# How a Nanobody Meets the Helices of bS20

## The chemical problem

The target is the small ribosomal subunit protein bS20 from Opitutae, possibly one domain of it. The site is made mostly of helices, and it sets two demands side by side. Lysines and an arginine give it positive charge, while leucines, valines, a phenylalanine and a tyrosine offer greasy surface. Serines and a short loop add places for hydrogen bonds. A binder has to answer charge with charge, bury grease against grease, and avoid crowding either.

The binder is a nanobody, which reaches its target with three loops: CDR1, CDR2 and CDR3. Every structure and every binding result here comes from computation; nothing has been measured in a laboratory.

Target sequence: MANTKSAIKNIRKTAGQTQRNMAIKSRLKTLKKKVVVAAESGDKDATKVAAIAFVSALDKAAKTKIIHQNSARRLKASCAKYIFA

Starting nanobody sequence: QVQLQESGGGLVQAGGSLRLSCAASGRDIDYFNMGWYRQAPGKERELVATIDFFDAKTYADSVRGRFTIARDNAKNTVYLQMNSLNPEDTAVYYCNAEEALSPRSPDYDYWGQGTQVTVSS

Backbone model:
């Protein structure tokens, strides 16, 4: 009885975590594309806006451990040229 | 899953040049941090160059100014242009791919089989 309830709970918990992780990663990929597209068009204001949104989403993902903190740090450093240039 | 295959290694005289290629299959490298590492006999594997998610590049101090990393997303390939080679550059060179949006590094690291570079004096 207890093992059966625990097994069902673990299946549901794992599925929910997988869906959230995929959604957060998908948003990061979408924001990355916006940065790249804006940068290629030469629109510095749009590039900065998109880069700030990417960093914000990246910080949230790192805080919740969906993205490794070292990966987030490297990506933020790469983004700095779009924000402070 | 991504598979990496290096090519372009070989024997070259000091002062010469080589271009290494790392062809990827299975996944789009546009969403990966890519890198070149090398391991000389009796030494630990060391970082040579990286190109990240936004094309930001880093180089080991020993190769800065001589080596250039580049990514061609259309060919799903990463290159390492090696100029002004010296015997200390002799090593097996490995391509590495790290998924940039990973919760655990390096669990999403992928490695090629390596390509030998030999620089004769």
């Amino acid at each position: 009885m207890a093992n059966t309830k625990s097994a069902i709970k673990n299946i549901r918990k794992t599925a929910g975590q997988t869906q959230r992780n995929m959604a957060i990663k998908s948003r990061l990929k979408t924001l990355k594309k916006k940065v790249v597209v804006a940068a290629e068009s030469g629109d510095k204001d749009a590039t900065k806006v998109a880069a700030i949104a990417f960093v914000s989403a990246l910080d949230k993902a790192a805080k919740t451990k969906i993205i490794h903190q070292n990966s987030a740090r490297r990506l933020k450093a790469s983004c700095a040229k779009y924000i402070f240039a | 899953q991504v598979q990496l295959q290096e090519s372009g290694g070989g024997l070259v005289q000091a002062g010469g040049s080589l271009r290494l290629s790392c062809a990827a299959s299975g996944r789009d490298i546009d969403y990966f941090n890519m890198g070149w590492y090398r391991q000389a006999p009796g030494k630990e594997r060391e970082l040579v160059a990286t190109i990240d998610f936004f094309d930001a590049k880093t180089y080991a101090d020993s190769v800065r100014g001589r080596f250039t990393i580049a990514r061609d997303n259309a060919k799903n390939t990463v290159y390492l242009q090696m100029n002004s080679l010296n015997p200390e550059d002799t090593a097996v060179y490995y391509c590495n791919a790290e998924e940039a949006l990973s919760p655990r590094s390096p669990d999403y690291d992928y490695w090629g089989q390596g390509t030998q570079v030999t620089v004769s004096s």

Residues are numbered sequentially along each chain as shown. Each mutant changes the best design so far, which at first is the starting nanobody.

## The CDR3 leucine and a CDR2 phenylalanine

Begin with L101 in the binder's CDR3, which rests against the target's L28 and I67. L101W swaps this leucine for a much larger aromatic residue. Does L101W make the binder–target association less stable?

Prediction: Yes, the association becomes less stable. The mutation is not kept. The model gives no reliable placement for W101, so its contacts cannot be read. One possible reason is size: tryptophan is greasy too, but far bulkier.

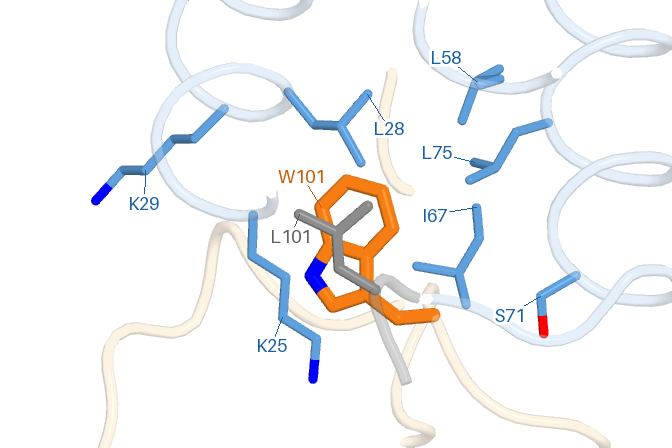
L101W, with the old side chain in gray, the new one in orange and target residues including L28, I67 and L75 in blue. In every panel, a dashed line is a polar contact in that particular model; the description keeps to bonds found in a majority of the models.

The same L101, touching the same L28 and I67, can instead become polar. Is the effect of L101Q on affinity positive, negative or null?

Prediction: Negative. The best design so far stays as it was. Again the model offers no dependable pose. Glutamine's polar side chain is probably a poor partner for a leucine and an isoleucine.

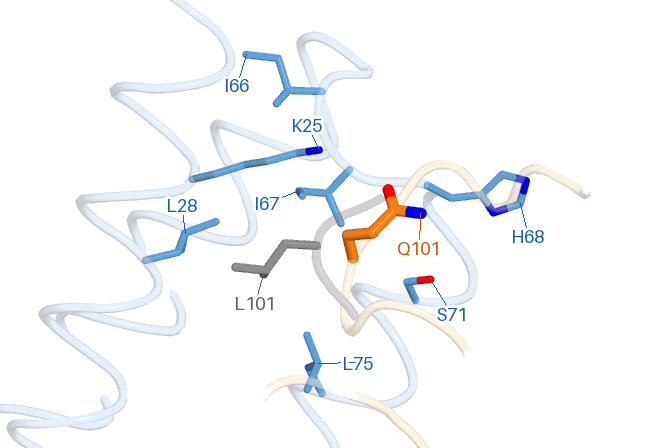
L101Q laid onto the earlier design's pose, near the target's L28, I67 and H68.

Now move to CDR2. The binder's F54 lies against a broad patch of the target: K32, V35, F54, S78, C79 and Y82. F54N replaces the aromatic ring with a small polar side chain. What is the expected binding outcome relative to the best design so far?

Prediction: Likely impaired, and by a large margin. The mutation is dropped. No trustworthy pose emerges for N54. The likely loss is greasy, aromatic surface, which asparagine cannot supply.

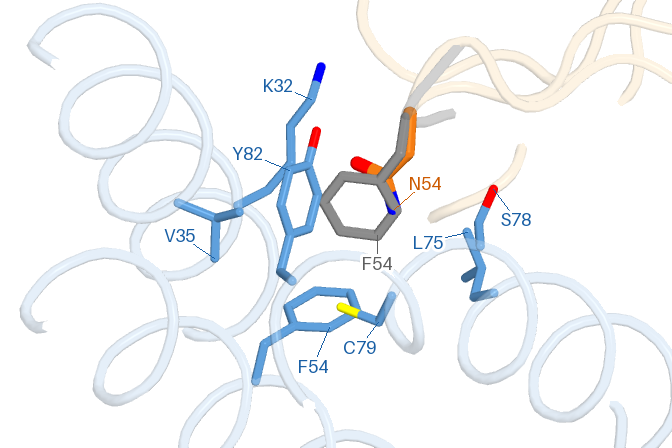
F54N laid onto the earlier design's pose, near the target's V35, F54, C79 and Y82.

## CDR1 and the edge of CDR2

In CDR1, the binder's Y31 sits against the target's K29. Y31E trades the tyrosine for an acidic residue. Does this mutation make the association less stable?

Prediction: No, the association becomes more stable. Y31E is carried forward. E31 still touches K29 and now forms a salt bridge with it. Elsewhere, the binder's D107 gains a salt bridge with R74, while D30 loses its own with K32. Negative charge facing a lysine is a plausible reason for the gain.

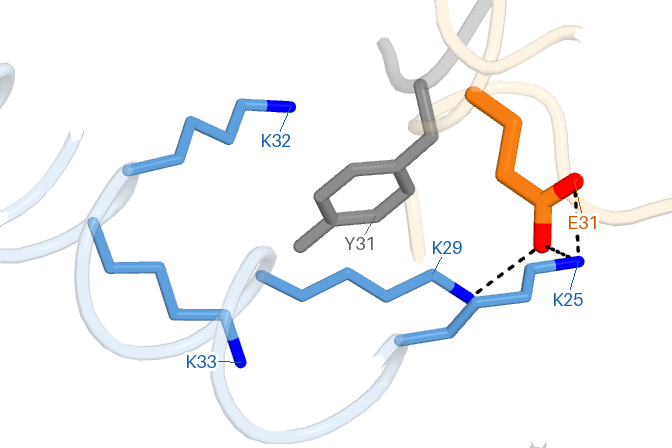
Y31E beside the target's K25, K29 and K32.

A56, in the binder's CDR2, makes no steady contact with the target. A56R puts a long, positively charged side chain there. Is the effect on affinity positive, negative or null?

Prediction: Positive. A56R joins Y31E in the best design so far. R56 hydrogen-bonds to S78, both to its side chain and to its backbone. It also lies along K81, whose charge matches its own, and the neighboring D55 now touches V36. The new hydrogen bonds probably outweigh the repulsion from K81.

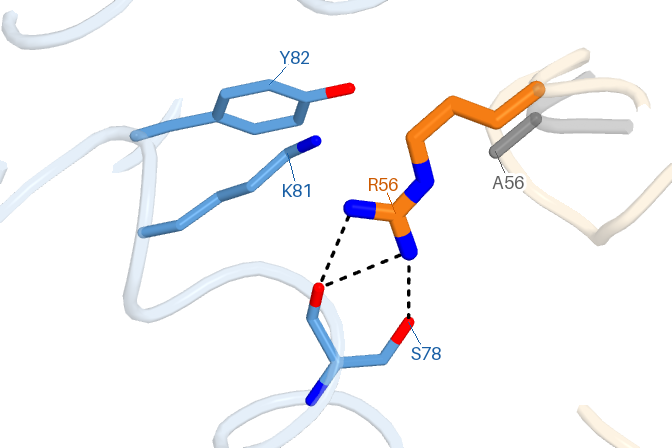
A56R reaching toward the target's S78 and K81.

D52, also in CDR2, makes only slight contact with the target's S78. D52T removes its negative charge but keeps a small polar side chain. What is the expected binding outcome relative to the best design so far?

Prediction: Likely impaired. The mutation is not adopted. T52 has no steady contact of its own, and other contacts disappear: D30's backbone hydrogen bond to K32, D55's contact with V36, and R56's hydrogen bond to the S78 side chain. Losing an acidic group near a basic surface may contribute.

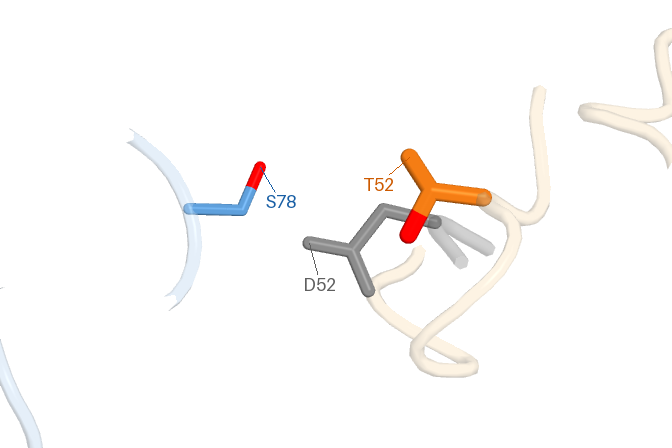
D52T near the target's S78.

## CDR3 backbone contacts and the CDR2 aromatics

In CDR3, the binder's S102 holds the target through its backbone, with hydrogen bonds to the backbone of H68 and to S71. S102T adds one methyl group. Does it make the association less stable?

Prediction: Yes, the association becomes less stable. The best design so far is unchanged. T102 only grazes I67, H68 and S71, and both hydrogen bonds are gone, although L101 picks up contact with L28. Even this little extra bulk may disturb a close approach.

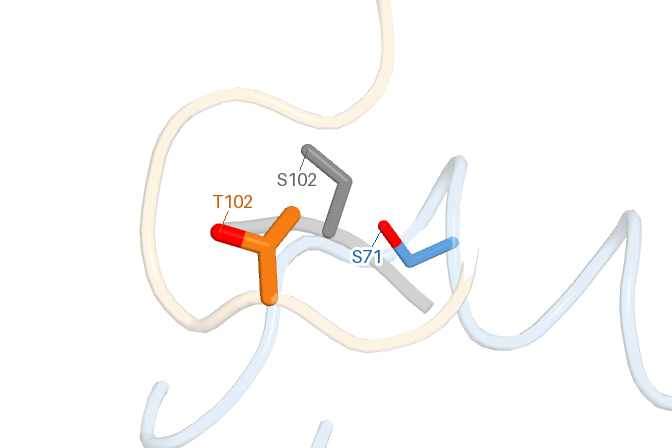
S102T near the target's S71.

Return to the binder's F54, still set against K32, V35, F54, S78, C79 and Y82 of the target. F54P replaces the ring with a smaller, rigid residue that is not aromatic. Is the effect on affinity positive, negative or null?

Prediction: Negative, and strongly so. F54 stays. The model finds no dependable pose for P54. As with asparagine here, the missing aromatic bulk is the likely problem.

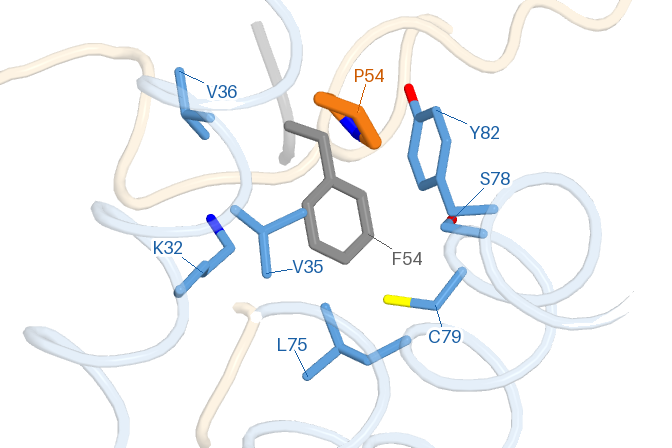
F54P near the target's V35, V36, C79 and Y82.

Back at S102, with its backbone hydrogen bonds to H68 and S71, S102L installs a larger, greasy side chain. What is the expected binding outcome relative to the best design so far?

Prediction: Likely far worse. The mutation is set aside. The backbone bond to S71 survives, but the one shared with H68 does not, and R56 loses its contact with K81. Added bulk is again a reasonable suspect, as it is for threonine.

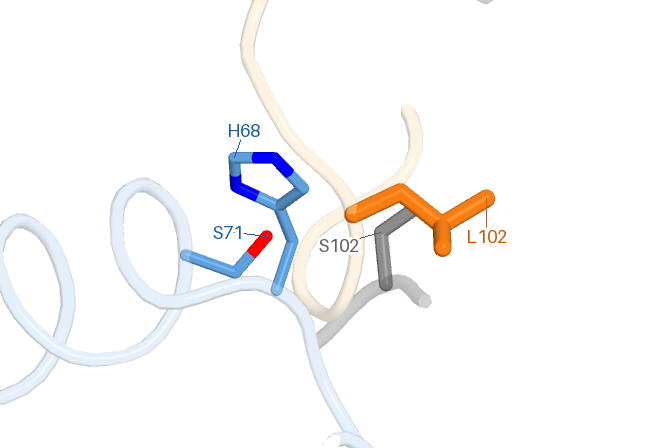
S102L near the target's H68 and S71.

A100, another small CDR3 residue, makes a backbone hydrogen bond to the target's S71. A100H introduces an aromatic ring. Does this make the association less stable?

Prediction: Yes, much less stable. A100 is retained. H100 gains contact with L75 but gives up the bond to S71, and S102 loses its bond to S71 too. D55 also moves away from V36 and E40. The larger side chain probably costs more in backbone contacts than it earns against L75.

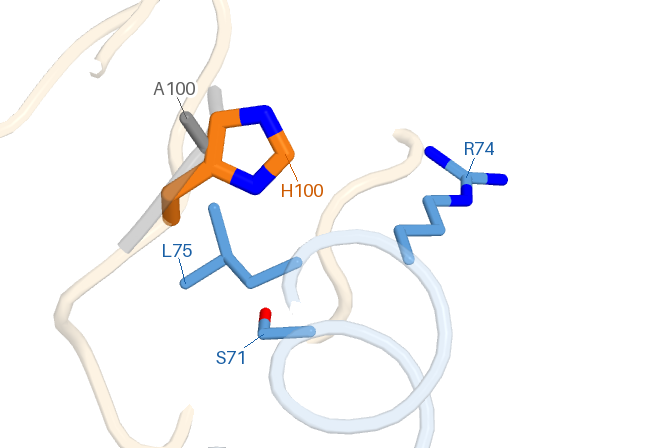
A100H near the target's S71, R74 and L75.

Further along CDR3, R104 lightly touches the target's H68. R104D reverses its charge from positive to negative. Is the effect on affinity positive, negative or null?

Prediction: Negative. The mutation goes no further. D104 meets H68 just as lightly, while L101 loses contact with I67 and S102 loses its bond to S71. Charge alone does not account for this, since an acid might be expected to suit such a basic site.

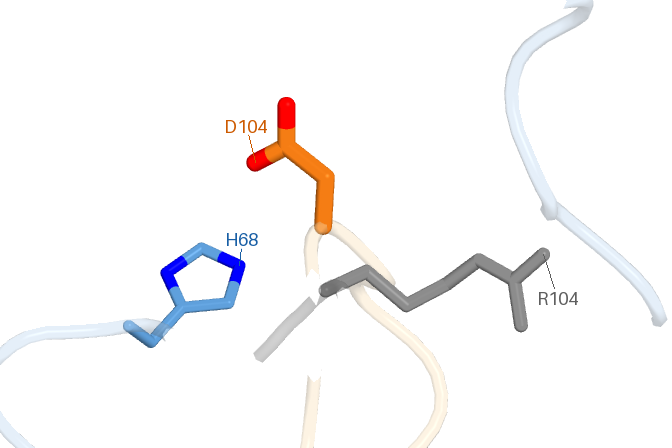
R104D near the target's H68, with the old binder laid onto the new pose.

In CDR2, the binder's F53 touches the target's K32, F54 and L75, and its backbone hydrogen-bonds to K32. F53W enlarges the aromatic ring system. What is the expected binding outcome relative to the best design so far?

Prediction: Likely impaired, by a large margin. F53 remains. W53 keeps all those contacts and adds K29. D52 and R56 gain contacts with S78, and F54 gains one with L75. Against that, D30 loses its backbone bond to K32, E31 its salt bridge with K25, and D55 its contact with V36. The contacts do not fully explain so large a drop, though excess size may disturb the neighbors.

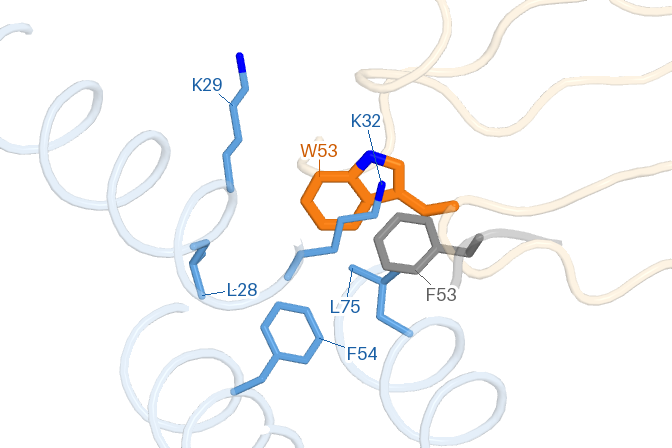
F53W near the target's K29, K32, F54 and L75.

## The far end of CDR3 and its neighbors

P106, toward the end of CDR3, has no steady contact with the target. P106I replaces a rigid residue with a flexible, greasy one. Does it make the association less stable?

Prediction: No, the association becomes more stable. P106I is kept alongside Y31E and A56R. Yet I106 does no more than brush R74, so the contacts leave the gain unexplained.

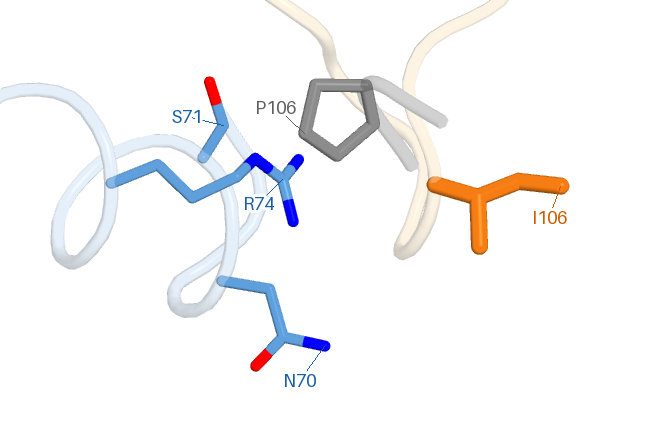
P106I near the target's N70, S71 and R74.

Next door, S105 rests on the target's H68 and makes a backbone hydrogen bond to N70. S105G strips away the side chain. Is the effect on affinity positive, negative or null?

Prediction: Null, or close to it. The best design so far keeps S105. G105 has only light contact with H68, N70 and R74, which suggests that the serine's contacts contribute little here.

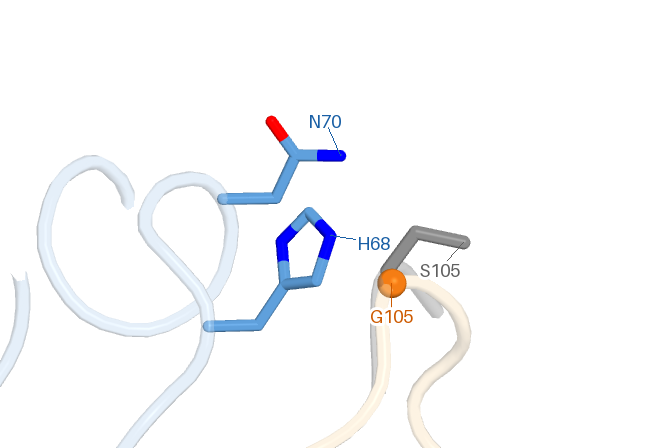
S105G near the target's H68 and N70.

I106, now part of the best design so far, lightly touches R74. I106V trims it slightly while keeping it greasy and branched. What is the expected binding outcome relative to the best design so far?

Prediction: Likely comparable. Isoleucine stays in place. V106 makes the same faint contact with R74, in keeping with how alike the two side chains are.

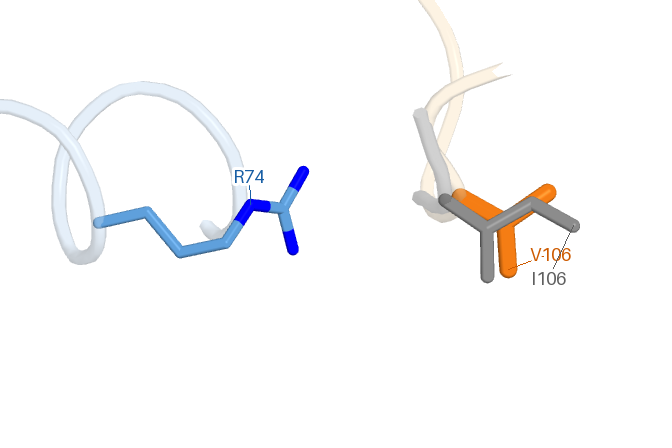
I106V near the target's R74.

L101 now lies against the target's I67 and L75. L101D puts a negative charge in that greasy spot. Does this make the association less stable?

Prediction: Yes, far less stable. L101 is retained. No reliable pose appears for D101. A charged side chain is probably costly to bury among greasy ones.

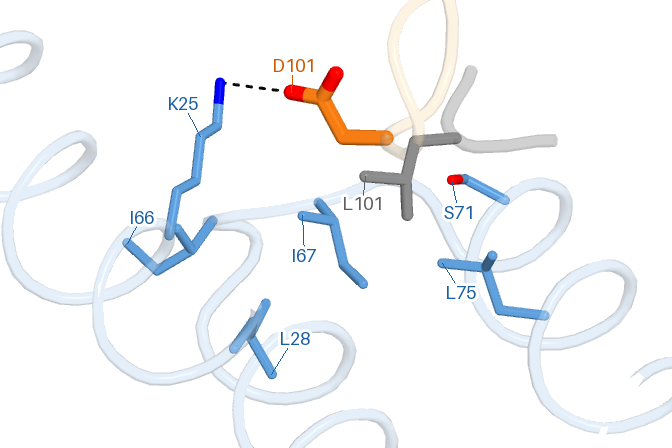
L101D near the target's L28, I67 and L75.

A100 still offers its backbone hydrogen bond to S71. A100L tests a greasy side chain in place of the small alanine. Is the effect on affinity positive, negative or null?

Prediction: Negative. Alanine stays. L100 touches L75 but loses the backbone bond to S71. D107 gains a hydrogen bond to S71, while D30 loses contact with K29. As with histidine, contact with L75 does not seem to repay the added bulk.

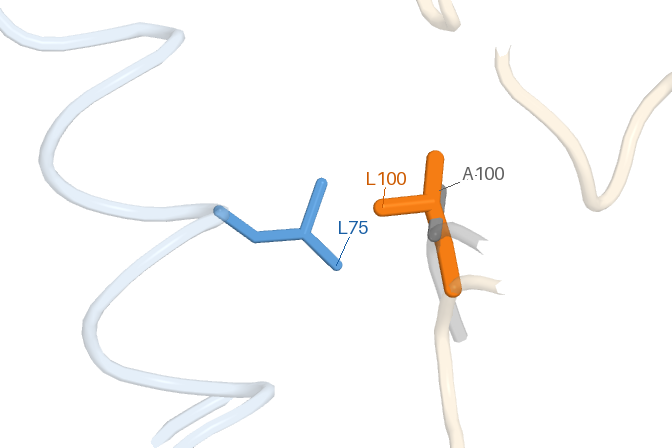
A100L near the target's L75.

F53 still touches K32, F54 and L75 and keeps its backbone bond to K32. F53L retains a greasy character but gives up the aromatic ring. What is the expected binding outcome relative to the best design so far?

Prediction: Likely far worse. F53 is kept. L53 reaches only L75. D28 and D30 lose their salt bridges with K29, and R27 comes near that lysine with the same charge. D52 gains a bond to S78 and F54 gains contact with V36, without making up the loss. Leucine probably fills too little of the space that phenylalanine occupies.

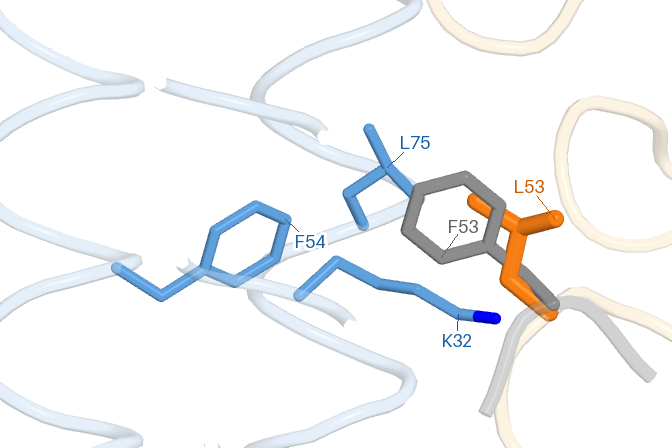
F53L near the target's K32, F54 and L75.

The best design overall carries Y31E + A56R + P106I, and its predicted binding is far better than that of the starting nanobody.

Final nanobody sequence: QVQLQESGGGLVQAGGSLRLSCAASGRDIDEFNMGWYRQAPGKERELVATIDFFDRKTYADSVRGRFTIARDNAKNTVYLQMNSLNPEDTAVYYCNAEEALSPRSIDYDYWGQGTQVTVSS

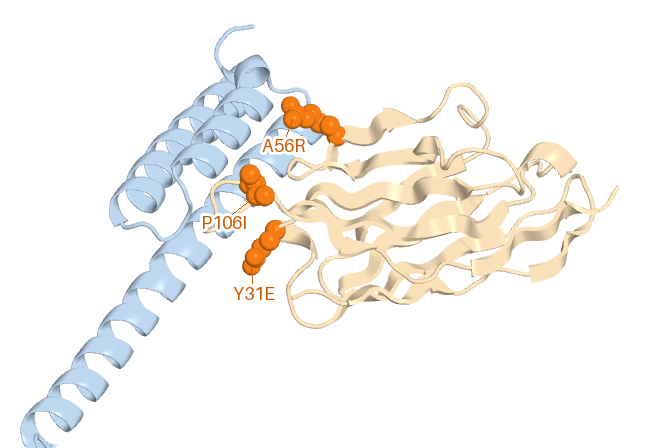
The whole final complex, with the target in pale blue, the binder in pale orange and the side chains that differ from the start as orange spheres.

## What this target wants from a binder

The predictions favor two phenylalanines at the center of CDR2. At F54, both asparagine and proline are expected to weaken binding severely, which points to a large aromatic side chain. At F53, tryptophan and leucine both fare far worse, so phenylalanine's own size and shape appear to matter.

In CDR3, L101 favors a mid-sized greasy residue: tryptophan, glutamine and aspartate all lose, aspartate most heavily. A100 and S102 favor small side chains that leave room for backbone hydrogen bonds to S71 and H68. Bulk is best avoided at both, even when it finds L75.

Around the edges, the predictions favor an acid at position 31, facing K25 and K29, and an arginine at position 56, reaching S78. D52 and R104 are each better left alone than changed to the one alternative tried, though the reason at R104 is unclear. Position 105 tolerates glycine. Position 106 favors isoleucine over proline, with valine about equal, for reasons the contacts do not show.

The broad lesson is to match the lysines with acids, fill the greasy patch with well-sized side chains, and keep CDR3 slim where its backbone meets the target.